Q: The target is a periplasmic protein from Sulfurospirillum: MMIRIFLSLIMALSAYSAQKSQDIEIPRTAYKDIYKYYLLEVGKQATVNYVVLRRQSFDTILYIKAEINCPSRYFRQIGYNAKSARNIPANNLTEWYQPAIGTIESDIVSYVCR

The starting binder is an antibody Fv: VH: EVQLVQSGAEVKKPGSSVKVSCKASGYTFTDYYISWVRQAPGQGLEWMGVINPKSGGTNYAQKFQGRVTITADESTSTAYMELSSLRSEDTAVYYCARLSAVRYKGSIYWGQGTLVTVSS VL: NFMLTQPHSVSESPGKTVTISCTRSSGSILITSVQWYQQRPGSAPTTVIYEDDKRSSGVPDRFSGSIDSSSNSASLTISGLKTEDEADYYCQSSDSVKGTLVFGGGTKLTVL

Modelled complex:
């Protein structure tokens, strides 16, 4: 009973901290960008990982939905929404490709597939 | 106290370049972006570009692409804006600004402005 | 790219109310935040409204900002006009896709 209460409190504090500061900034390998990228969601659907990102500058936000195939390190963009992370339409569907080393897409793949 | 102090007024000839400095104090320089905005006499505010001082990454308004270079020196907490191939229509007051914070309700701070006069 | 269109000038008498409009030419005004700046002659701009409707510190509550999605516009409303409110006013928003900042053309407010 004490262990369950303690785990519940730790989970609640972790969830609270994650929601308050959950925006994990993607580590960058080559760094010359005005944007910061934050990982908001990672999920798995069949063999594909999906991500929701926040791309942020001084006065702009863009929410981006993308898919990653970790074994191949292939990436594709699905869409974006400037207002909401929850309702991102398939409005920027790209082909699958392997991102070049040093790009943000490559850094996202490396972080997600670590 | 947050301050943005700009270099003094300049008089330039057409075809030359100008480099305006913006020294920041009172905060951690690399935590906030610096924008450059200009205003020709009797005219409105015109955004020129922005720098992320931590990365050195920039984004410029299309109108200035190819003529403007924005840089930052972390060791001196100073941002720079250089405008090349000057024309008389580049006569303006140039401002650096730490404009709105997208995720945080930080105070917005403007430099005092730097008059650049381009005369033939 | 989009534009923000403001009236060139507005005027009103002390004690009255004025509204300055800011219309976005393409894309929804709801997509990004709108800021409002005041600029007195010879001075740097100062922020009066940020995030559509929030007043900056020290700004009197007779200044208010609003959004009208049906006309795709933002508005700055100044009630109880004072002669010290005579200034240029700029709206500003962003293009989140391009990562750029957009200013309105500015409105000269005259208090008669």

Where do they meet?

A: All structures and binding outcomes here are computational estimates, not measurements. VH sits over the target's Tyr31 to Tyr35 loop, both chains meet its Ser57 to Thr60 loop, and VL reaches its Arg55, Tyr80, Ala82 and Lys83. Numbering is sequential along each chain, and binder residues are labelled VH or VL.

Q: VL Leu101 rests against target Phe58. Could VL Leu101Asn boost binding?

A: No, it is predicted to reduce binding greatly. No reliable pose emerges, but a polar amide is probably a poor substitute for leucine beside an aromatic ring.

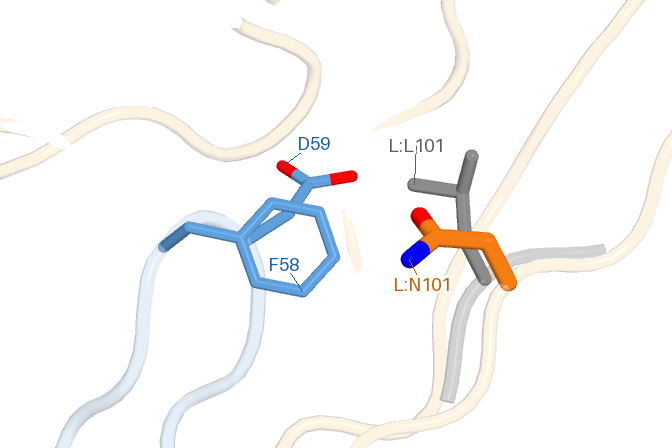
VL Leu101Asn near target Phe58 and Asp59, with the old side chain gray, the new one orange and target residues blue. The close-ups each come from a single predicted structure, whose polar contacts are dashed; some don't hold up in repeat predictions, and the text doesn't count them.

Q: VL Leu30 only grazes target Lys83. How would VL Leu30Ser change the interaction?

A: It would likely weaken it, so the starting design remains the parent. The binder's placement becomes uncertain. So faint a contact hardly explains the loss; perhaps leucine helps shape its own loop.

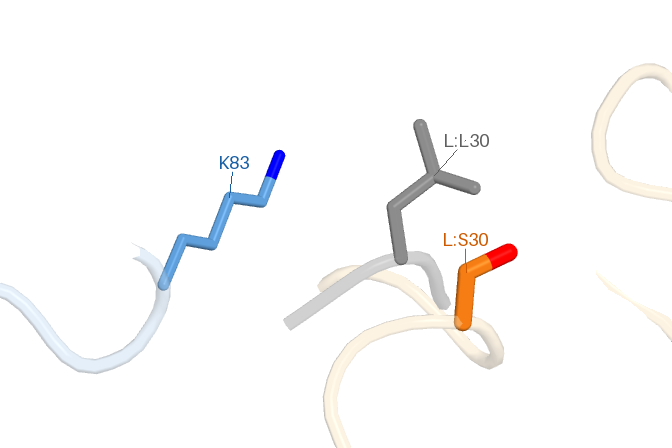
VL Leu30Ser beside target Lys83.

Q: VH Asn52 touches target Ile34, while VH Ser55 touches target Tyr31 and hydrogen-bonds to the backbone of target Asp33. Are VH Asn52Tyr and VH Ser55Lys together likely to reinforce binding?

A: Yes, it is predicted to be reinforced, and this design becomes the parent. VH Tyr52 lies against target Lys36 and hydrogen-bonds to it. VH Lys55 keeps the Tyr31 contact but loses the backbone bond. The tyrosine's reach may help, though this pair alone cannot assign credit.

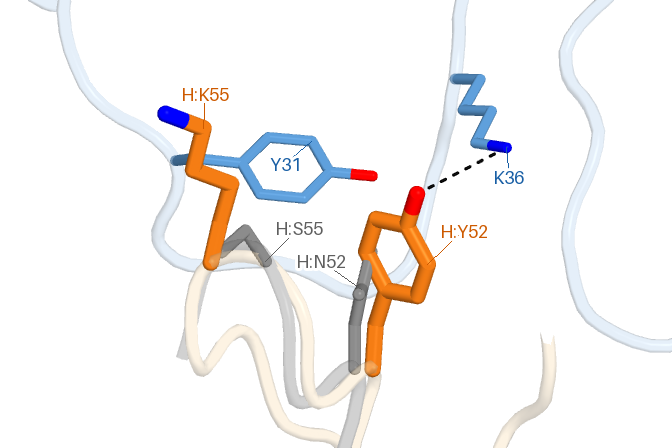
VH Asn52Tyr and VH Ser55Lys with target Tyr31 and Lys36.

Q: VH Tyr33 contacts target Ile34, Ser57 and Phe58, and hydrogen-bonds to the Ile34 backbone. Tell me whether VH Tyr33Leu affects binding.

A: It seems to: predicted binding weakens sharply, leaving no dependable pose. Leucine lacks both the broad ring and the hydroxyl, so it probably cannot bridge the two target loops.

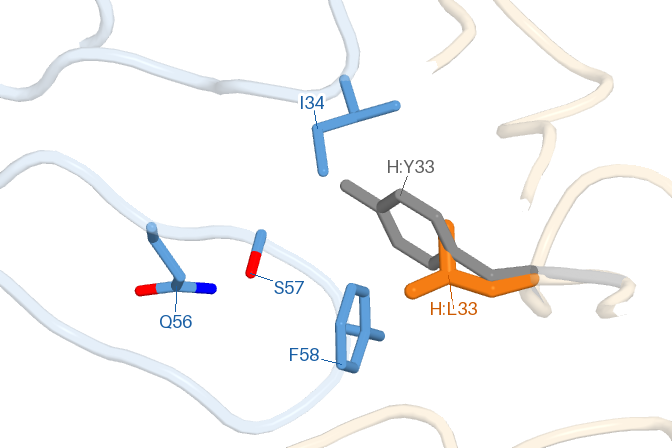
VH Tyr33Leu with target Ile34, Ser57 and Phe58.

Q: VH Val50 sits against target Ile34 and Phe58. Does VH Val50Ala retain less affinity than the parent?

A: Yes, far less is predicted. The new contacts are uncertain, but the smaller alanine would plausibly leave a gap beside those hydrophobic side chains.

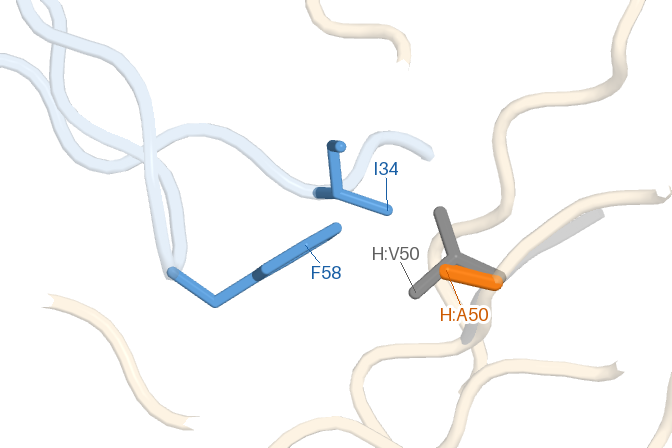
VH Val50Ala with target Ile34 and Phe58.

Q: VL Ser33 brushes target Asp59. VL Val97 touches target Tyr80, and its backbone hydrogen-bonds to target Arg55. Would VL Ser33Asp with VL Val97Trp gain or lose affinity?

A: It is expected to lose a great deal, and no clear pose results. Aspartate may repel target Asp59, or tryptophan may be too bulky; their effects cannot be separated.

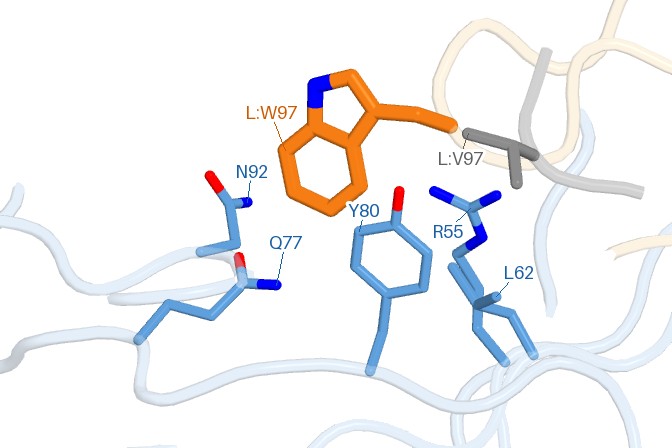
VL Val97Trp with target Arg55, Leu62 and Tyr80.

Q: VH Asn59 contacts target Ile34, and VL Thr100 skims target Phe58. Could VH Asn59Met with VL Thr100Val boost binding?

A: No, computed binding falls steeply. VH Met59 touches target Ile34 and now Tyr35, while VL Val100 still skims Phe58. These contacts do not explain the loss.

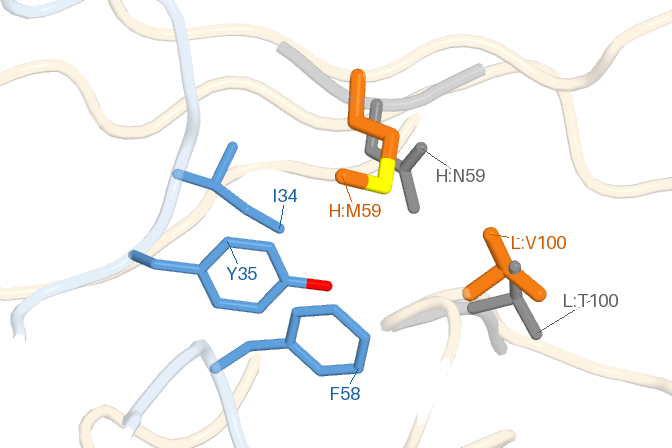
VH Asn59Met and VL Thr100Val with target Ile34, Tyr35 and Phe58.

Q: VH Tyr33 spans the two target loops, while VH Gly56 has no consistent contact. How would VH Tyr33Phe with VH Gly56Arg change the interaction?

A: It would weaken it greatly, by prediction, with no settled pose. Phenylalanine cannot make the hydroxyl's bond to target Ile34, and replacing glycine may strain the binder's loop. Either could be responsible.

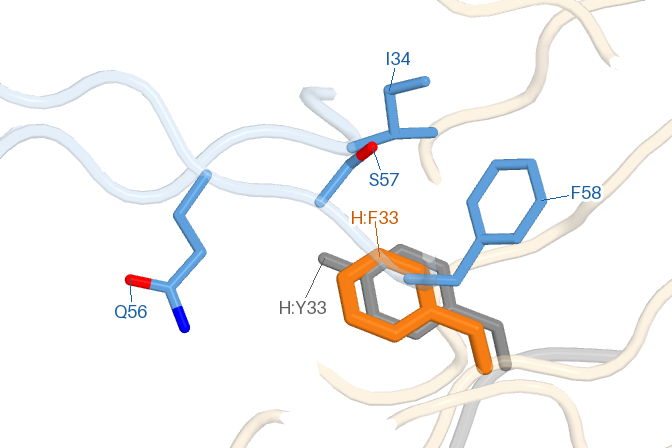
VH Tyr33Phe with target Ile34, Ser57 and Phe58.

Q: VL Ile31 leans on target Ala82 and Lys83. Is binding likely to be reinforced by VL Ile31Met, paired with VH Tyr33Leu at the contact with target Ile34 and Phe58?

A: No, it is predicted to be badly undermined, and the pose is unresolved. VH Tyr33Leu is already very costly alone, so this says little about the methionine.

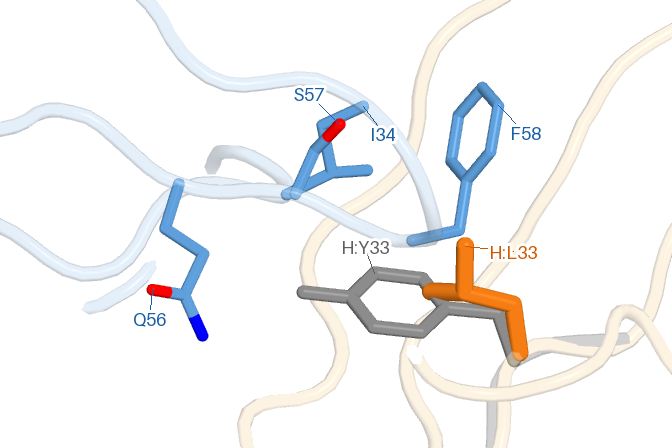
VH Tyr33Leu among target Ile34, Gln56, Ser57 and Phe58.

Q: In the parent, VL Ser96 touches target Thr60 and bonds through its backbone to target Arg55. Does VL Ser96Tyr affect binding?

A: It seems to: modelled binding is much weaker. Without a trustworthy pose, the reason is a guess, but the ring may not fit where serine does.

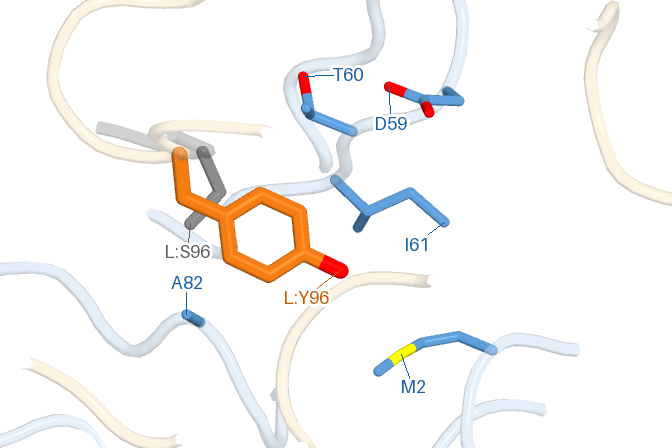
VL Ser96Tyr with target Asp59, Thr60 and Ile61.

Q: VL Lys98 only just reaches target Tyr35 in this parent. Does VL Lys98Leu retain less affinity?

A: No, it is predicted to hold more, and the mutation is carried forward. The backbone of VL Leu98 hydrogen-bonds to target Tyr35. Elsewhere, VL Thr32 gains contact with target Thr60, and VL Ser33 a hydrogen bond to target Asp59. None of these uses the leucine side chain, so it may help by letting the VL loops settle, or by removing a positive charge near a lysine-rich target loop.

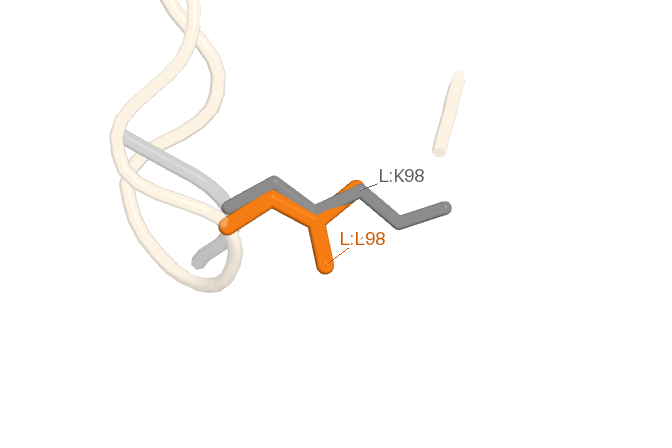
Close-up of VL Lys98Leu.

Q: VH Lys55 rests on target Tyr31. Would reverting it, VH Lys55Ser, gain or lose affinity?

A: It is expected to gain, and this becomes the parent. VH Ser55 keeps that contact and recovers the bond to the target's Asp33 backbone, which probably suits a short hydroxyl side chain. VH Tyr52 now touches target Ile34 but loses its hydrogen bond to target Lys36, and VL Ser96 bonds to the target's Ile61 backbone. Meanwhile VH Val50 leaves target Ile34, VL Leu98 loses its bond to target Tyr35, and VH Lys54 nears the like-charged target Lys36. The result suggests that VH Tyr52 drives the earlier paired gain.

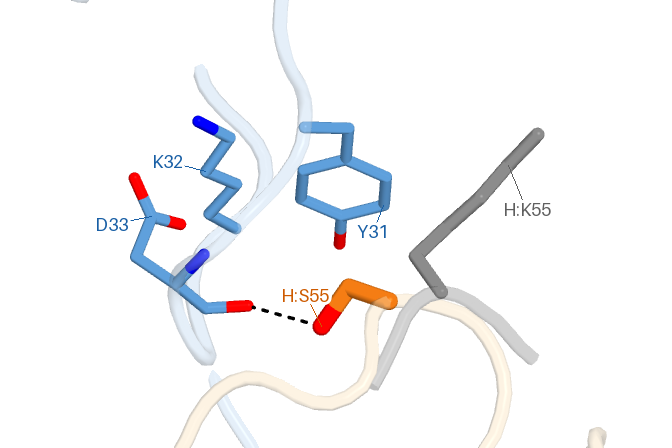
VH Lys55Ser with target Tyr31, Lys32 and Asp33.

Q: VH Gly57 lightly touches target Lys32, Asp33 and Ile34. Could VH Gly57Arg boost binding?

A: No, it is predicted to reduce binding severely, and the binder cannot be placed reliably. Arginine may crowd that loop or repel its lysine.

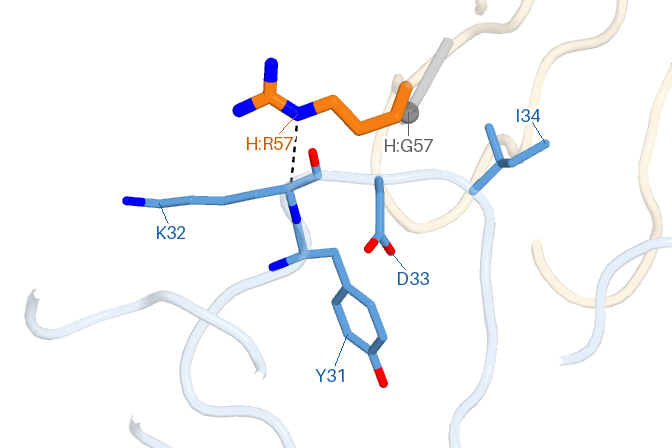
VH Gly57Arg with target Lys32, Asp33 and Ile34.

Q: VH Tyr33 still contacts target Ile34, Ser57 and Phe58, and VL Ser96 bonds to target Arg55 and Ile61. How would VH Tyr33Trp with VL Ser96Leu change the interaction?

A: It would greatly weaken the modelled interaction. VH Trp33 keeps tyrosine's contacts and hydrogen bond, adding target Lys36 and Gln56. VL Leu96 trades both bonds for packing against target Leu62 and Tyr80. Among other shifts, VL Ile31 leaves target Ala82 and Lys83, while VL Asp52 forms a salt bridge with that lysine. The lost bonds may outweigh the added packing, but neither mutation is tested alone.

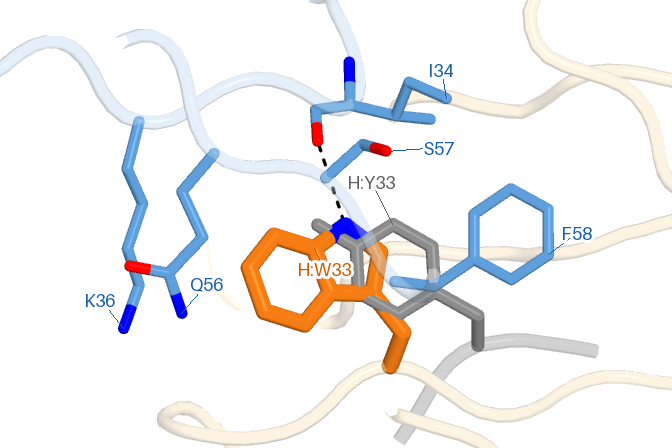
VH Tyr33Trp with target Ile34, Lys36, Gln56 and Phe58.

Q: VL Val97 lies against target Tyr80, its backbone bonded to target Arg55. Is VL Val97Ser likely to reinforce binding?

A: No, predicted binding is heavily undermined, with no convincing pose. Serine has the same backbone, so lost hydrophobic packing is the likelier cause.

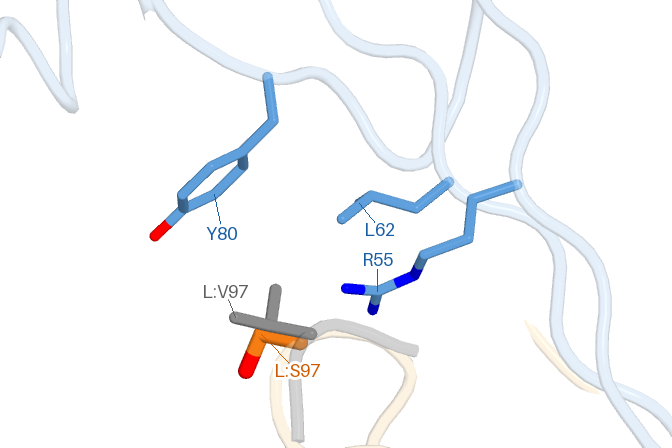
VL Val97Ser with target Arg55, Leu62 and Tyr80.

Q: VH Arg103 sits near target Lys36, another positive charge, and VL Gly99 brushes target Ile34, Tyr35 and Phe58. Tell me whether VH Arg103Gln with VL Gly99Ile affects binding.

A: It seems to: computed binding drops sharply, and the contacts become uncertain. Any relief from repulsion may be swamped by isoleucine crowding the site, though either mutation could be at fault.

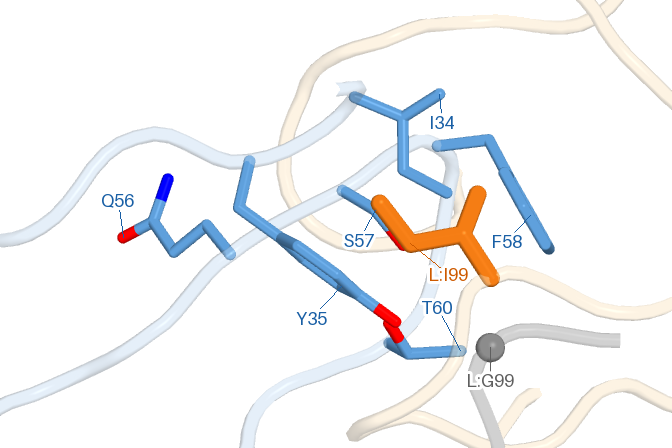
VL Gly99Ile with target Ile34, Tyr35 and Phe58.

Q: VL Thr32 contacts target Thr60. Does VL Thr32Arg retain less affinity than the parent?

A: Yes, much less is expected. VL Arg32 still contacts target Thr60, and VH Val50 regains target Ile34, so the contacts leave this loss unexplained.

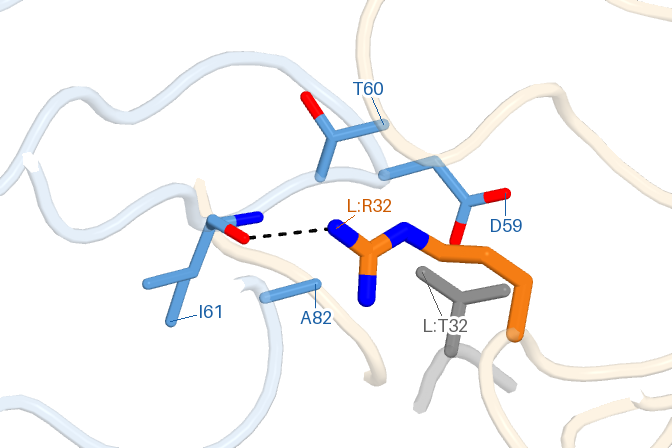
VL Thr32Arg with target Asp59, Thr60 and Ile61.

Q: Which design is best overall?

A: The one carrying VH Asn52Tyr and VL Lys98Leu, with VH Ser55 restored. It is predicted to bind far better than the start, with a confidently modelled interface: VH: EVQLVQSGAEVKKPGSSVKVSCKASGYTFTDYYISWVRQAPGQGLEWMGVIYPKSGGTNYAQKFQGRVTITADESTSTAYMELSSLRSEDTAVYYCARLSAVRYKGSIYWGQGTLVTVSS VL: NFMLTQPHSVSESPGKTVTISCTRSSGSILITSVQWYQQRPGSAPTTVIYEDDKRSSGVPDRFSGSIDSSSNSASLTISGLKTEDEADYYCQSSDSVLGTLVFGGGTKLTVL

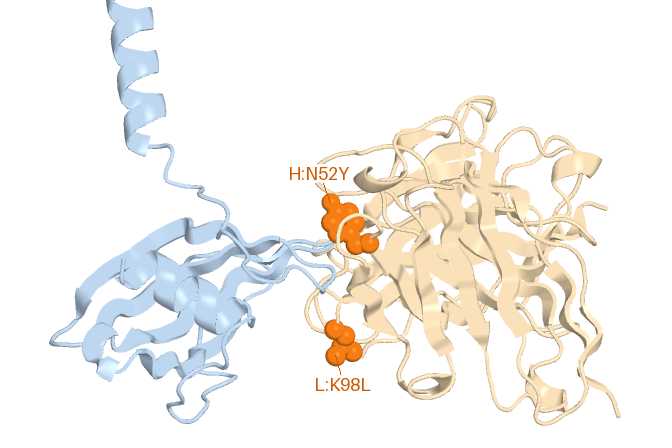
The final complex, with the target pale blue, the binder pale orange and the side chains of VH Asn52Tyr and VL Lys98Leu as orange spheres.

Q: What does this target want from a binder?

A: The predictions favor hydrophobic cover for target Phe58 from VH Tyr33, VH Val50, VH Leu99 and VL Leu101, with VH Tyr33 and VH Tyr52 against target Ile34. They also favor valine at VL 97 against target Tyr80, and leucine over lysine at VL 98. Around that packing, the small hydroxyls of VH Ser55 and VL Ser96 bond to the target's backbone. VL Ser94 bonds to target Asp59, and VH Val102 pairs backbones with target Phe58, though these two and VH Leu99 are never varied.

The predictions argue against shrinking the hydrophobic contacts or making them polar, against bulk at VL 96, and against arginine at VH 57 or VL 32. The interface glycines seem safest kept, and extra contacts alone do not ensure better predicted binding.